Scientist: The target is a bacterial rhodanese-related sulfurtransferase.

Target sequence: MHFSNRLTFETDCSDVFSSQASGEVDFVLVDVRGPKTYERGHVPGAINIPGRLISAEWLQAYPNTTLFVVYCAGPHCNGATKAAVKLAALGYPVKEMLGGVTGWLDEGFELSCAVEESTSSAIGCDC

Starting binder sequence: SILDLFTPEEREYVLKALADARELLAMIRAGRAYTEEGIRLTDRVNEEMRRVEELYERHKAAQ

Predicted complex (target, then binder):
Amino acid sequence: MHFSNRLTFETDCSDVFSSQASGEVDFVLVDVRGPKTYERGHVPGAINIPGRLISAEWLQAYPNTTLFVVYCAGPHCNGATKAAVKLAALGYPVKEMLGGVTGWLDEGFELSCAVEESTSSAIGCDC
Amino acid sequence: SILDLFTPEEREYVLKALADARELLAMIRAGRAYTEEGIRLTDRVNEEMRRVEELYERHKAAQ
């Protein structure tokens, strides 16, 4: 049965949002999509580590006690699962935020833009 | 190692990027990630990662 593994290695958008709202964030939220997609809109507080860059070299800033919560675009994207497998193989605790950006928006939560200024050329990116 | 591809100046930039990522983790653990300072550091970490990725791809394409 996958239920215990889902609770251990998976989280959802409501739990992430609640942690952020309470200020009780004990994880590094990671958007594993490409930089252009990240810039158009991402979950607030996420850093961008494209999944192809997940390796010991690119993650050397983070001790192996670091909990990562990873997400991708949504149900059609295996990128978050692939990233989670890589992180686990490197010895990191990791959870997947189910639903990704699609699930975040379905909950009615807002995205942030990566641009330093309020202006943006990305469609739907009013962040 | 990925650093072997970079010039000395680029390596200094990568080391700064790593230090900023470590500081961001410290802010997360201290519950300060969503302060103005934490948000600015997150943006800087992201910009540094994008730049390091650009440098890596440029050097990889030249191999």

All structures and binding effects here are computed predictions rather than measurements.

The first design is L24→W/I28→V. In the binder's first helix, L24 only grazes target I47, while I28 rests against target V28. What happens?

Colleague: The pair is predicted to be highly damaging, so the starting design remains the running best. No reliable binding arrangement emerges, which leaves no new contacts to inspect. Tryptophan may crowd the interface, or the shorter valine may lose touch with the target, but the two effects cannot be separated.

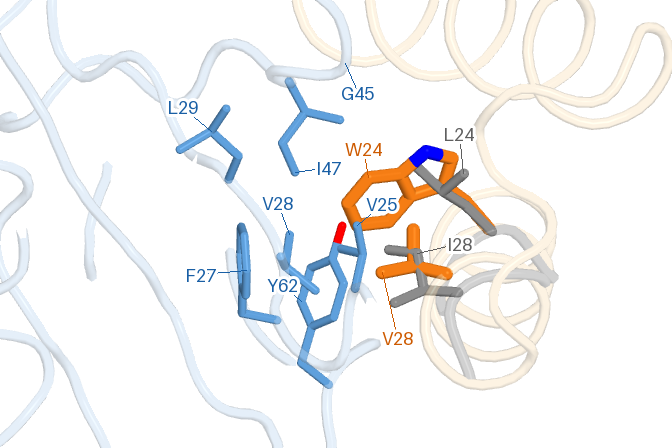
L24→W/I28→V is laid onto the earlier pose, with old side chains gray, new ones orange and target residues, including V28 and I47, blue. Here and below, any dashes link polar atoms that lie close in one sampled model; the text goes by what most predictions agree on, which may be fewer bonds.

Scientist: What about N46→L? In the binder's second helix, N46 lies against target Y38 and I47 and hydrogen-bonds to Y38 and the backbone of N48.

Colleague: That mutation is predicted to impair binding severely, and it is dropped. The binder can no longer be placed with confidence. Leucine is close to asparagine in size, but its side chain cannot form hydrogen bonds, so it probably leaves the target's polar groups covered and without a partner.

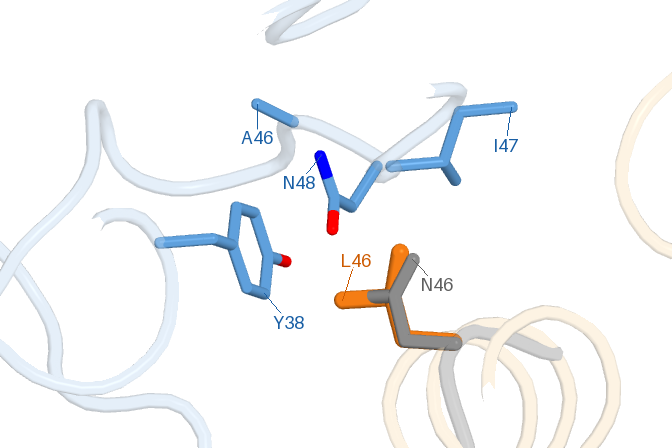
N46→L is overlaid on the earlier pose beside target Y38, A46, I47 and N48.

Scientist: Binder Y34 sits in a loop, hydrogen-bonding to target Q20 and touching both Q20 and G45. How does Y34→T fare?

Colleague: It is predicted to be very harmful, and tyrosine stays. The complex is too uncertain to show new contacts. Threonine also has a hydroxyl, but holds it much closer to the backbone, so it may simply fail to reach target Q20.

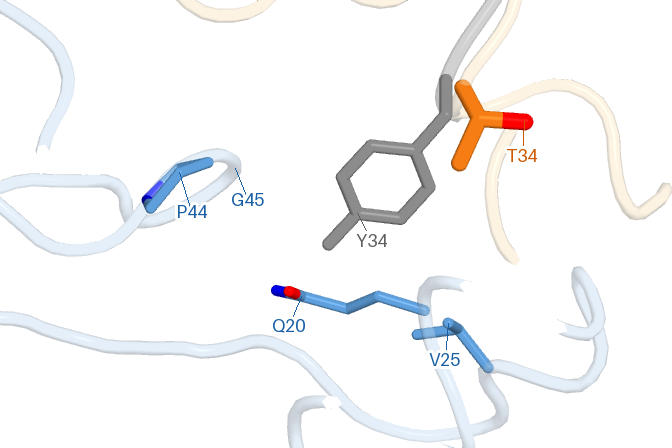
Y34→T is superimposed on the earlier pose near target Q20, V25 and G45.

Scientist: I28→L/M49→I changes both helices. Binder I28 contacts target V28, and binder M49 leans on target W58. What is the result?

Colleague: Together they are predicted to impair binding greatly, with no dependable placement of the binder, so neither is kept. Both positions stay hydrophobic, which suggests that shape matters. Isoleucine branches near the backbone and may fit against the tryptophan less easily than flexible methionine, though the leucine could also be responsible.

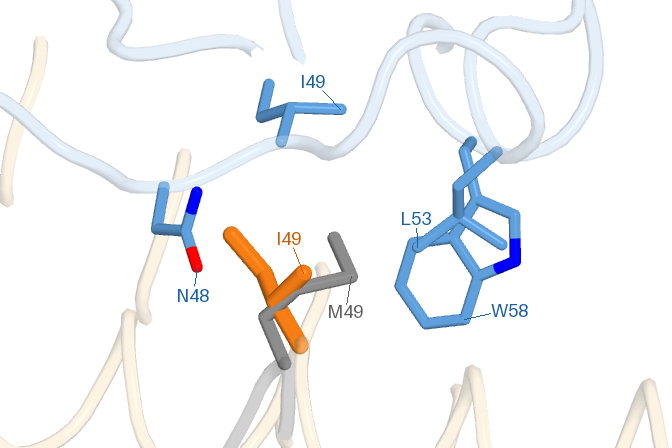
M49→I is shown with target N48, I49, L53 and W58.

Scientist: And L18→Y/I28→T? Along the first helix, binder L18 touches Q60 and A61 in a target loop, while binder I28 meets target V28.

Colleague: This combination is predicted to be severely damaging and is set aside. It gives no trustworthy complex. Tyrosine might be too bulky beside the loop, or the small, polar threonine might suit target V28 poorly; the design isolates neither.

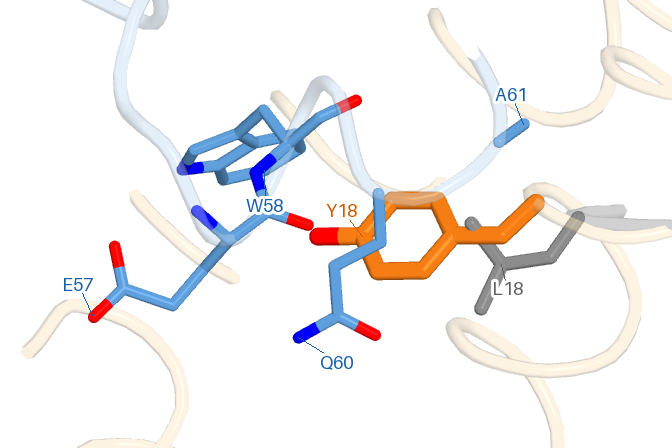
L18→Y appears beside target E57, W58, Q60 and A61.

Scientist: How about I28→V/R29→I? These binder neighbours contact target V28 and hydrogen-bond to target T65, respectively.

Colleague: They are predicted to be very harmful together, leaving the starting design as the running best. Where the binder would sit is unclear. Isoleucine cannot replace the arginine's hydrogen bond, and valine offers less hydrophobic surface at position 28, so either loss could contribute.

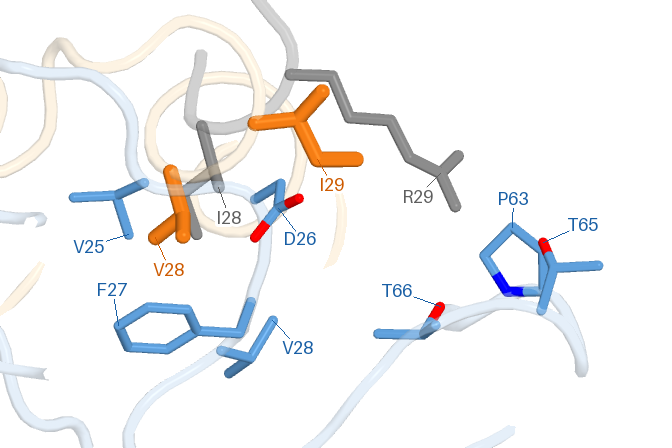
I28→V/R29→I is drawn with target V28, P63, T65 and their neighbours.

Scientist: N46→E replaces the binder asparagine that hydrogen-bonds to target Y38 and the N48 backbone. What does glutamate do there?

Colleague: It is predicted to impair binding sharply, so N46 is retained. No convincing pose results. Glutamate is longer, is charged and cannot donate a hydrogen bond. Since leucine also fares badly, the site probably favors a compact, neutral amide that can both donate and accept.

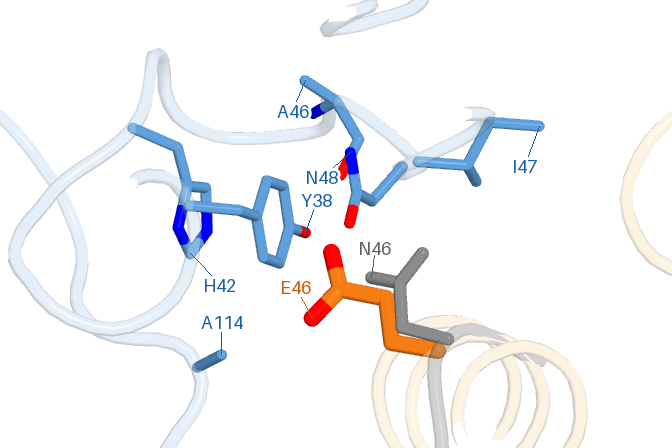
N46→E is laid onto the earlier pose among target Y38, H42, I47 and N48.

Scientist: Near the binder's N terminus, loop residue I2 lies against target E57 and W58. What comes of I2→F?

Colleague: It is predicted to improve binding greatly, and this design becomes the running best. F2 touches the same target residues, while binder L25 loses its contact with target Y62. The partners alone therefore do not explain the gain. Plausibly, the broad phenylalanine ring covers the target's tryptophan more effectively than isoleucine does.

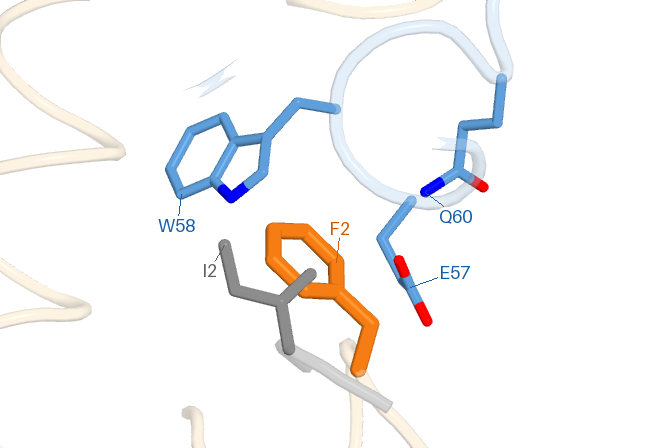
I2→F is shown next to target E57, W58 and Q60.

Scientist: With F2 in place, the next design adds A21→I/I39→M. Binder A21, in the first helix, touches target Y62, and binder I39, in the second, has no consistent partner. How does it compare?

Colleague: The pair is predicted to be advantageous, and both mutations join the running best. I21 reaches target A61 as well as Y62, and M39 meets target P44 and G45. Elsewhere, binder L25 trades target P63 for Y62, binder T42 gains target G45, and binder M49 loses a contact with target L53. The longer-reaching side chains probably fill space beside the target's loops, although neither can be credited alone.

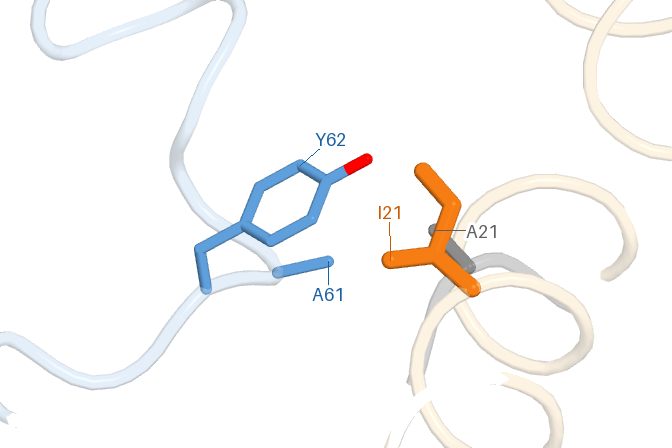
A21→I is pictured with target A61 and Y62.

Scientist: Then consider E23→R/R50→H. Binder E23, in the first helix, makes no lasting target contact, and binder R50, in the second, rests on target P35.

Colleague: This is predicted to improve binding, and both are carried forward in the new running best. R23 still has no regular partner, but H50 sits against target P35, Y38 and N48 and hydrogen-bonds to N48. Binder V45 gains target I47, binder E53 gains target P35, and binder I28 leaves target V28. A compact ring with polar nitrogens seems well suited to this partly polar patch, though the charge reversal at position 23 may also contribute.

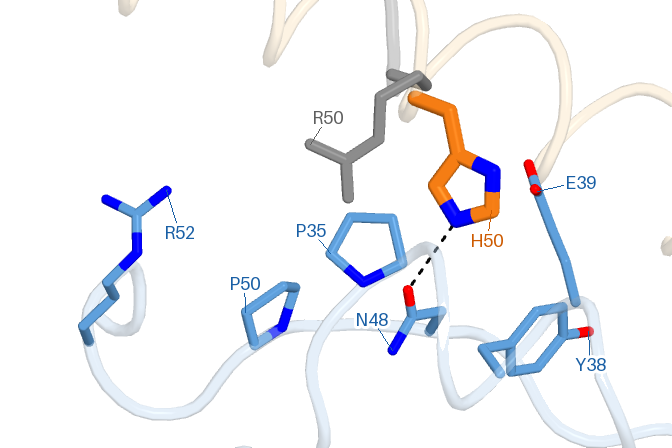
R50→H is shown among target P35, Y38, E39 and N48.

Scientist: M39→I restores the starting residue where the binder's methionine now touches target P44 and G45. Does that matter?

Colleague: The reversal is predicted to be harmless but brings no gain, so the running best keeps M39. Isoleucine makes no persistent contact with the target. The methionine's contacts thus look dispensable here, which hints that I21 mattered more in the earlier pair.

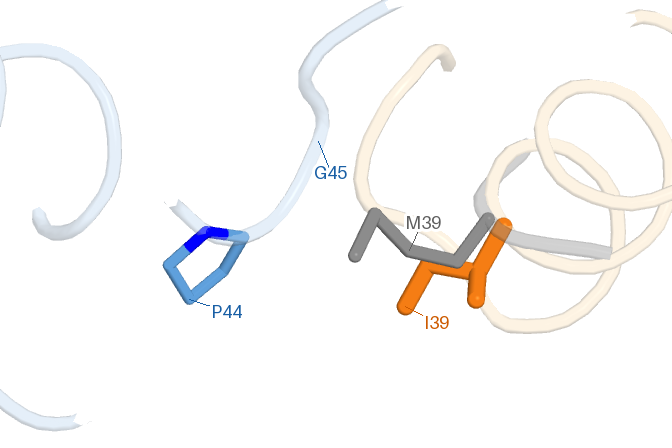
M39→I appears alongside target P44 and G45.

Scientist: In the running best, binder I28 lies against target D26. What does I28→F do?

Colleague: Phenylalanine is predicted to be tolerated, with binding about unchanged, and it is not adopted. The ring contacts target V28 instead. There appears to be room for a larger side chain, but exchanging one partner for another brings no evident benefit.

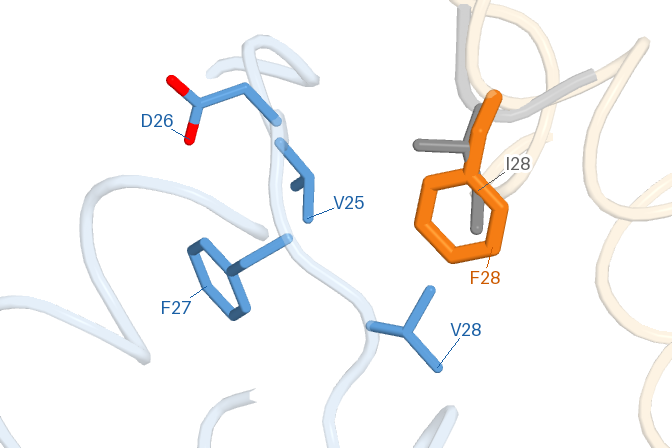
I28→F is drawn beside target V25, D26, F27 and V28.

Scientist: F2→A/Y34→L alters two binder loop positions. F2 covers target E57 and W58, while Y34 touches target Q20, V25 and G45 and hydrogen-bonds to Q20. What is expected?

Colleague: The double mutation is predicted to be highly damaging, and the running best stands. The binder has no reliable pose. Alanine removes the ring that helped at position 2, and leucine cannot hydrogen-bond to target Q20, so both sites may be weakened, in unknown proportions.

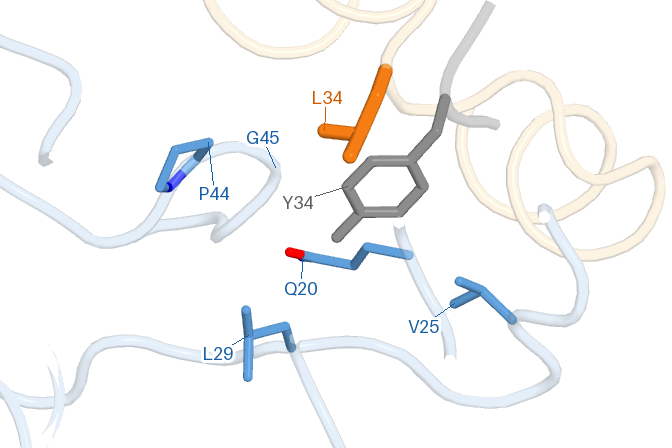
Y34→L is shown near target Q20, V25, L29 and G45.

Scientist: Binder E53, in the second helix, forms a salt bridge with target R52 and touches target P35, L53 and W58. What about E53→A?

Colleague: It is predicted to be harmless, leaving binding much the same, and E53 stays. Alanine keeps only the contact with target W58. The salt bridge seems to add little, perhaps because exposed charges are already well satisfied by water, or because the binder's own E57 can also pair with target R52.

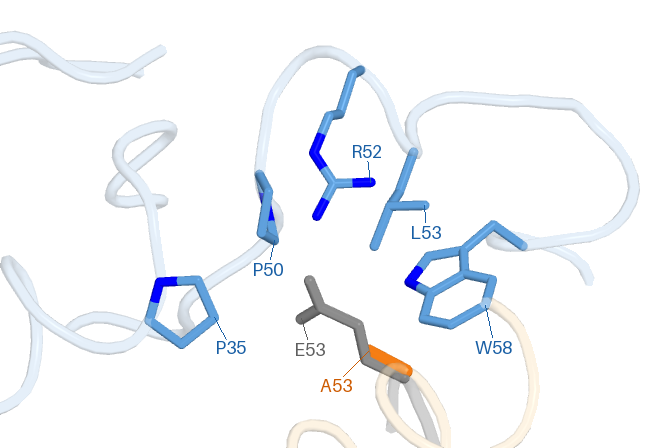
E53→A is pictured among target P35, R52, L53 and W58.

Scientist: And E53→T, replacing that same glutamate opposite target R52?

Colleague: Threonine is predicted to be tolerated too, without displacing the running best. It touches target L53 and W58 and makes no salt bridge. Taken with alanine, this suggests that binder position 53 needs neither a negative charge nor a long side chain.

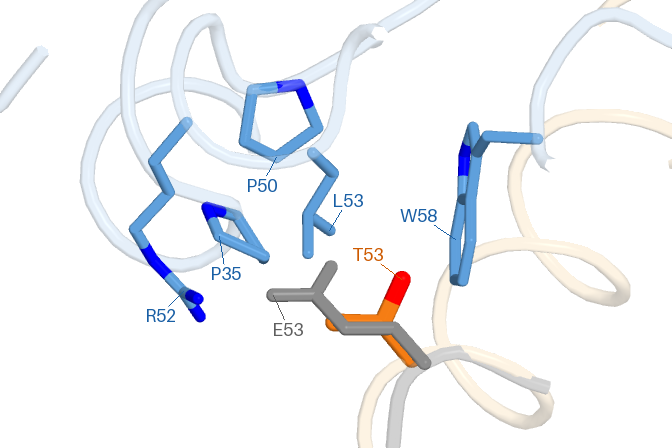
E53→T is displayed with target P35, R52, L53 and W58.

Scientist: What happens with F2→A/N46→L? Binder F2 contacts target E57 and W58. Binder N46 sits against target Y38 and I47, hydrogen-bonding to Y38 and now to the backbones of both A46 and N48.

Colleague: These mutations are predicted to impair binding drastically, and neither is taken up. The model cannot settle on a credible complex. N46→L was already very harmful alone in the starting design's predictions, so the lost hydrogen bonds could be explanation enough. The separate cost of F2→A remains unknown.

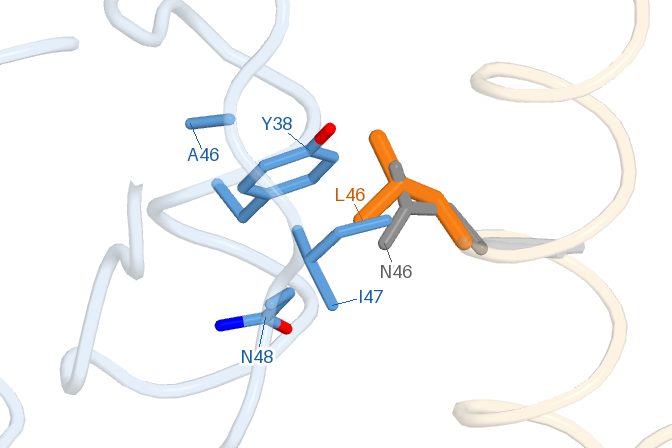
N46→L is placed onto the earlier pose next to target Y38, A46, I47 and N48.

Scientist: I28→M puts methionine at the binder position that touches target D26. How does it do?

Colleague: It is predicted to be neutral, so I28 remains. Methionine reaches target F27 and V28. As with phenylalanine, a different hydrophobic side chain finds different partners to little effect, suggesting that this position is permissive in the running best. The earlier mutations here all came in pairs, so they do not establish a need for isoleucine.

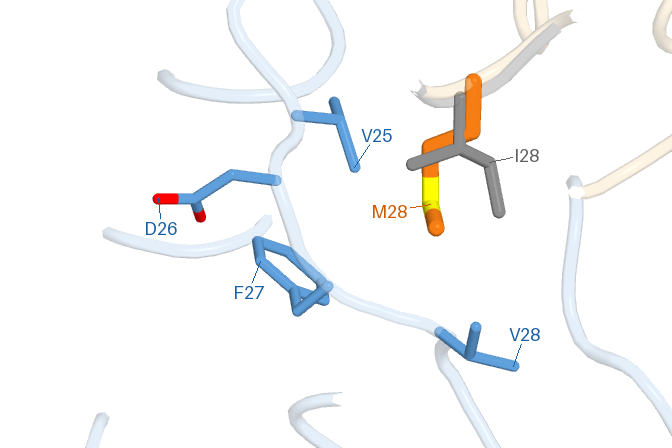
I28→M appears with target V25, D26, F27 and V28.

Scientist: Take Y34→Q/T42→N. Binder Y34 hydrogen-bonds to target Q20 and contacts Q20, V25 and G45, and binder T42, in the second helix, also touches target G45. What follows?

Colleague: The pair is predicted to be tolerated, with no real advantage, and the running best is unchanged. Q34 touches target Q20 and V25 without the hydrogen bond. N42 keeps the contact with target G45 and hydrogen-bonds to its backbone, while binder M39 loses target P44. Tyrosine therefore looks replaceable in this setting. Glutamine may offer a polar reach that threonine and leucine lack at position 34, or N42 may compensate. Y34→T was also made in the starting design, which may have had less margin for loss.

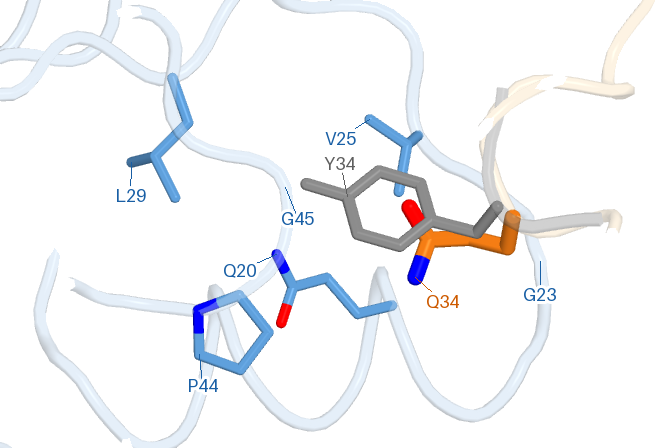
Y34→Q is shown beside target Q20, G23, V25 and G45.

Scientist: What of N46→L/E53→Y? Binder N46 hydrogen-bonds to target Y38 and the A46 and N48 backbones, while binder E53 pairs with target R52 and touches P35, L53 and W58.

Colleague: The combination is predicted to be very harmful and is not kept. Its pose is too doubtful for contacts to be read. Every design lacking N46 fares badly, making leucine the likelier cause, although tolerance of small residues at position 53 does not guarantee room for tyrosine.

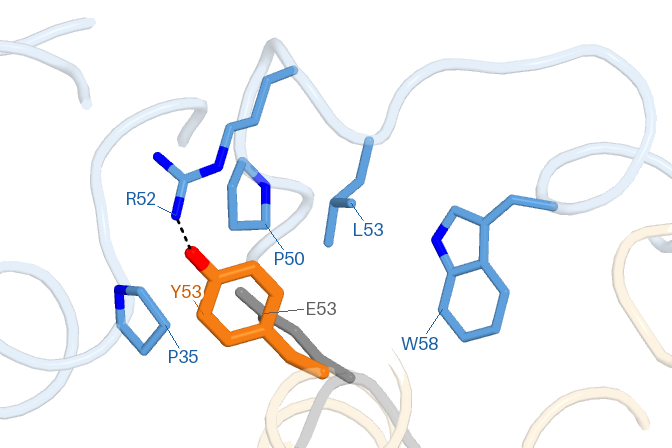
E53→Y is drawn among target P35, R52, L53 and W58.

Scientist: Which design is best overall?

Colleague: The one carrying I2→F/A21→I/E23→R/I39→M/R50→H. Together these mutations are predicted to improve binding greatly over the start, and the interface is modelled with confidence.

Its sequence is: SFLDLFTPEEREYVLKALADIRRLLAMIRAGRAYTEEGMRLTDRVNEEMHRVEELYERHKAAQ

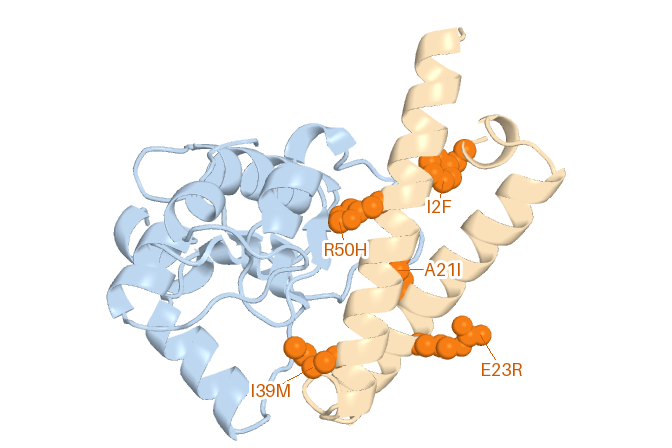
The whole final complex is shown with the target pale blue, the binder pale orange and side chains that differ from the start as orange spheres.

Scientist: So what does this target want from a binder?

Colleague: The predictions favor hydrophobic coverage of the target loop around W58 and Y62, combined with well-placed hydrogen bonds near target Y38 and N48. The clearest preferences are an aromatic ring at binder position 2, against target W58, and a small neutral amide at position 46, bonding to target Y38 and the nearby backbone. Binder M49, V52 and Y56 also surround that tryptophan. Paired mutations lend more tentative support to isoleucine at binder position 21, against target A61 and Y62, and histidine at 50, beside target P35, Y38 and N48. Binder position 34 seems to want a long side chain with a polar end that reaches target Q20, either tyrosine or glutamine accompanied by N42.

Binder positions 28, 39 and 53 allow some variation, and their added contacts or salt bridge need not raise predicted affinity. The predictions argue against leucine or glutamate at 46 and threonine at 34. They also suggest caution with alanine at 2, bulky rings at 18 or 24, leucine at 34 and isoleucine at 29 or 49, though each of those appears only alongside another mutation.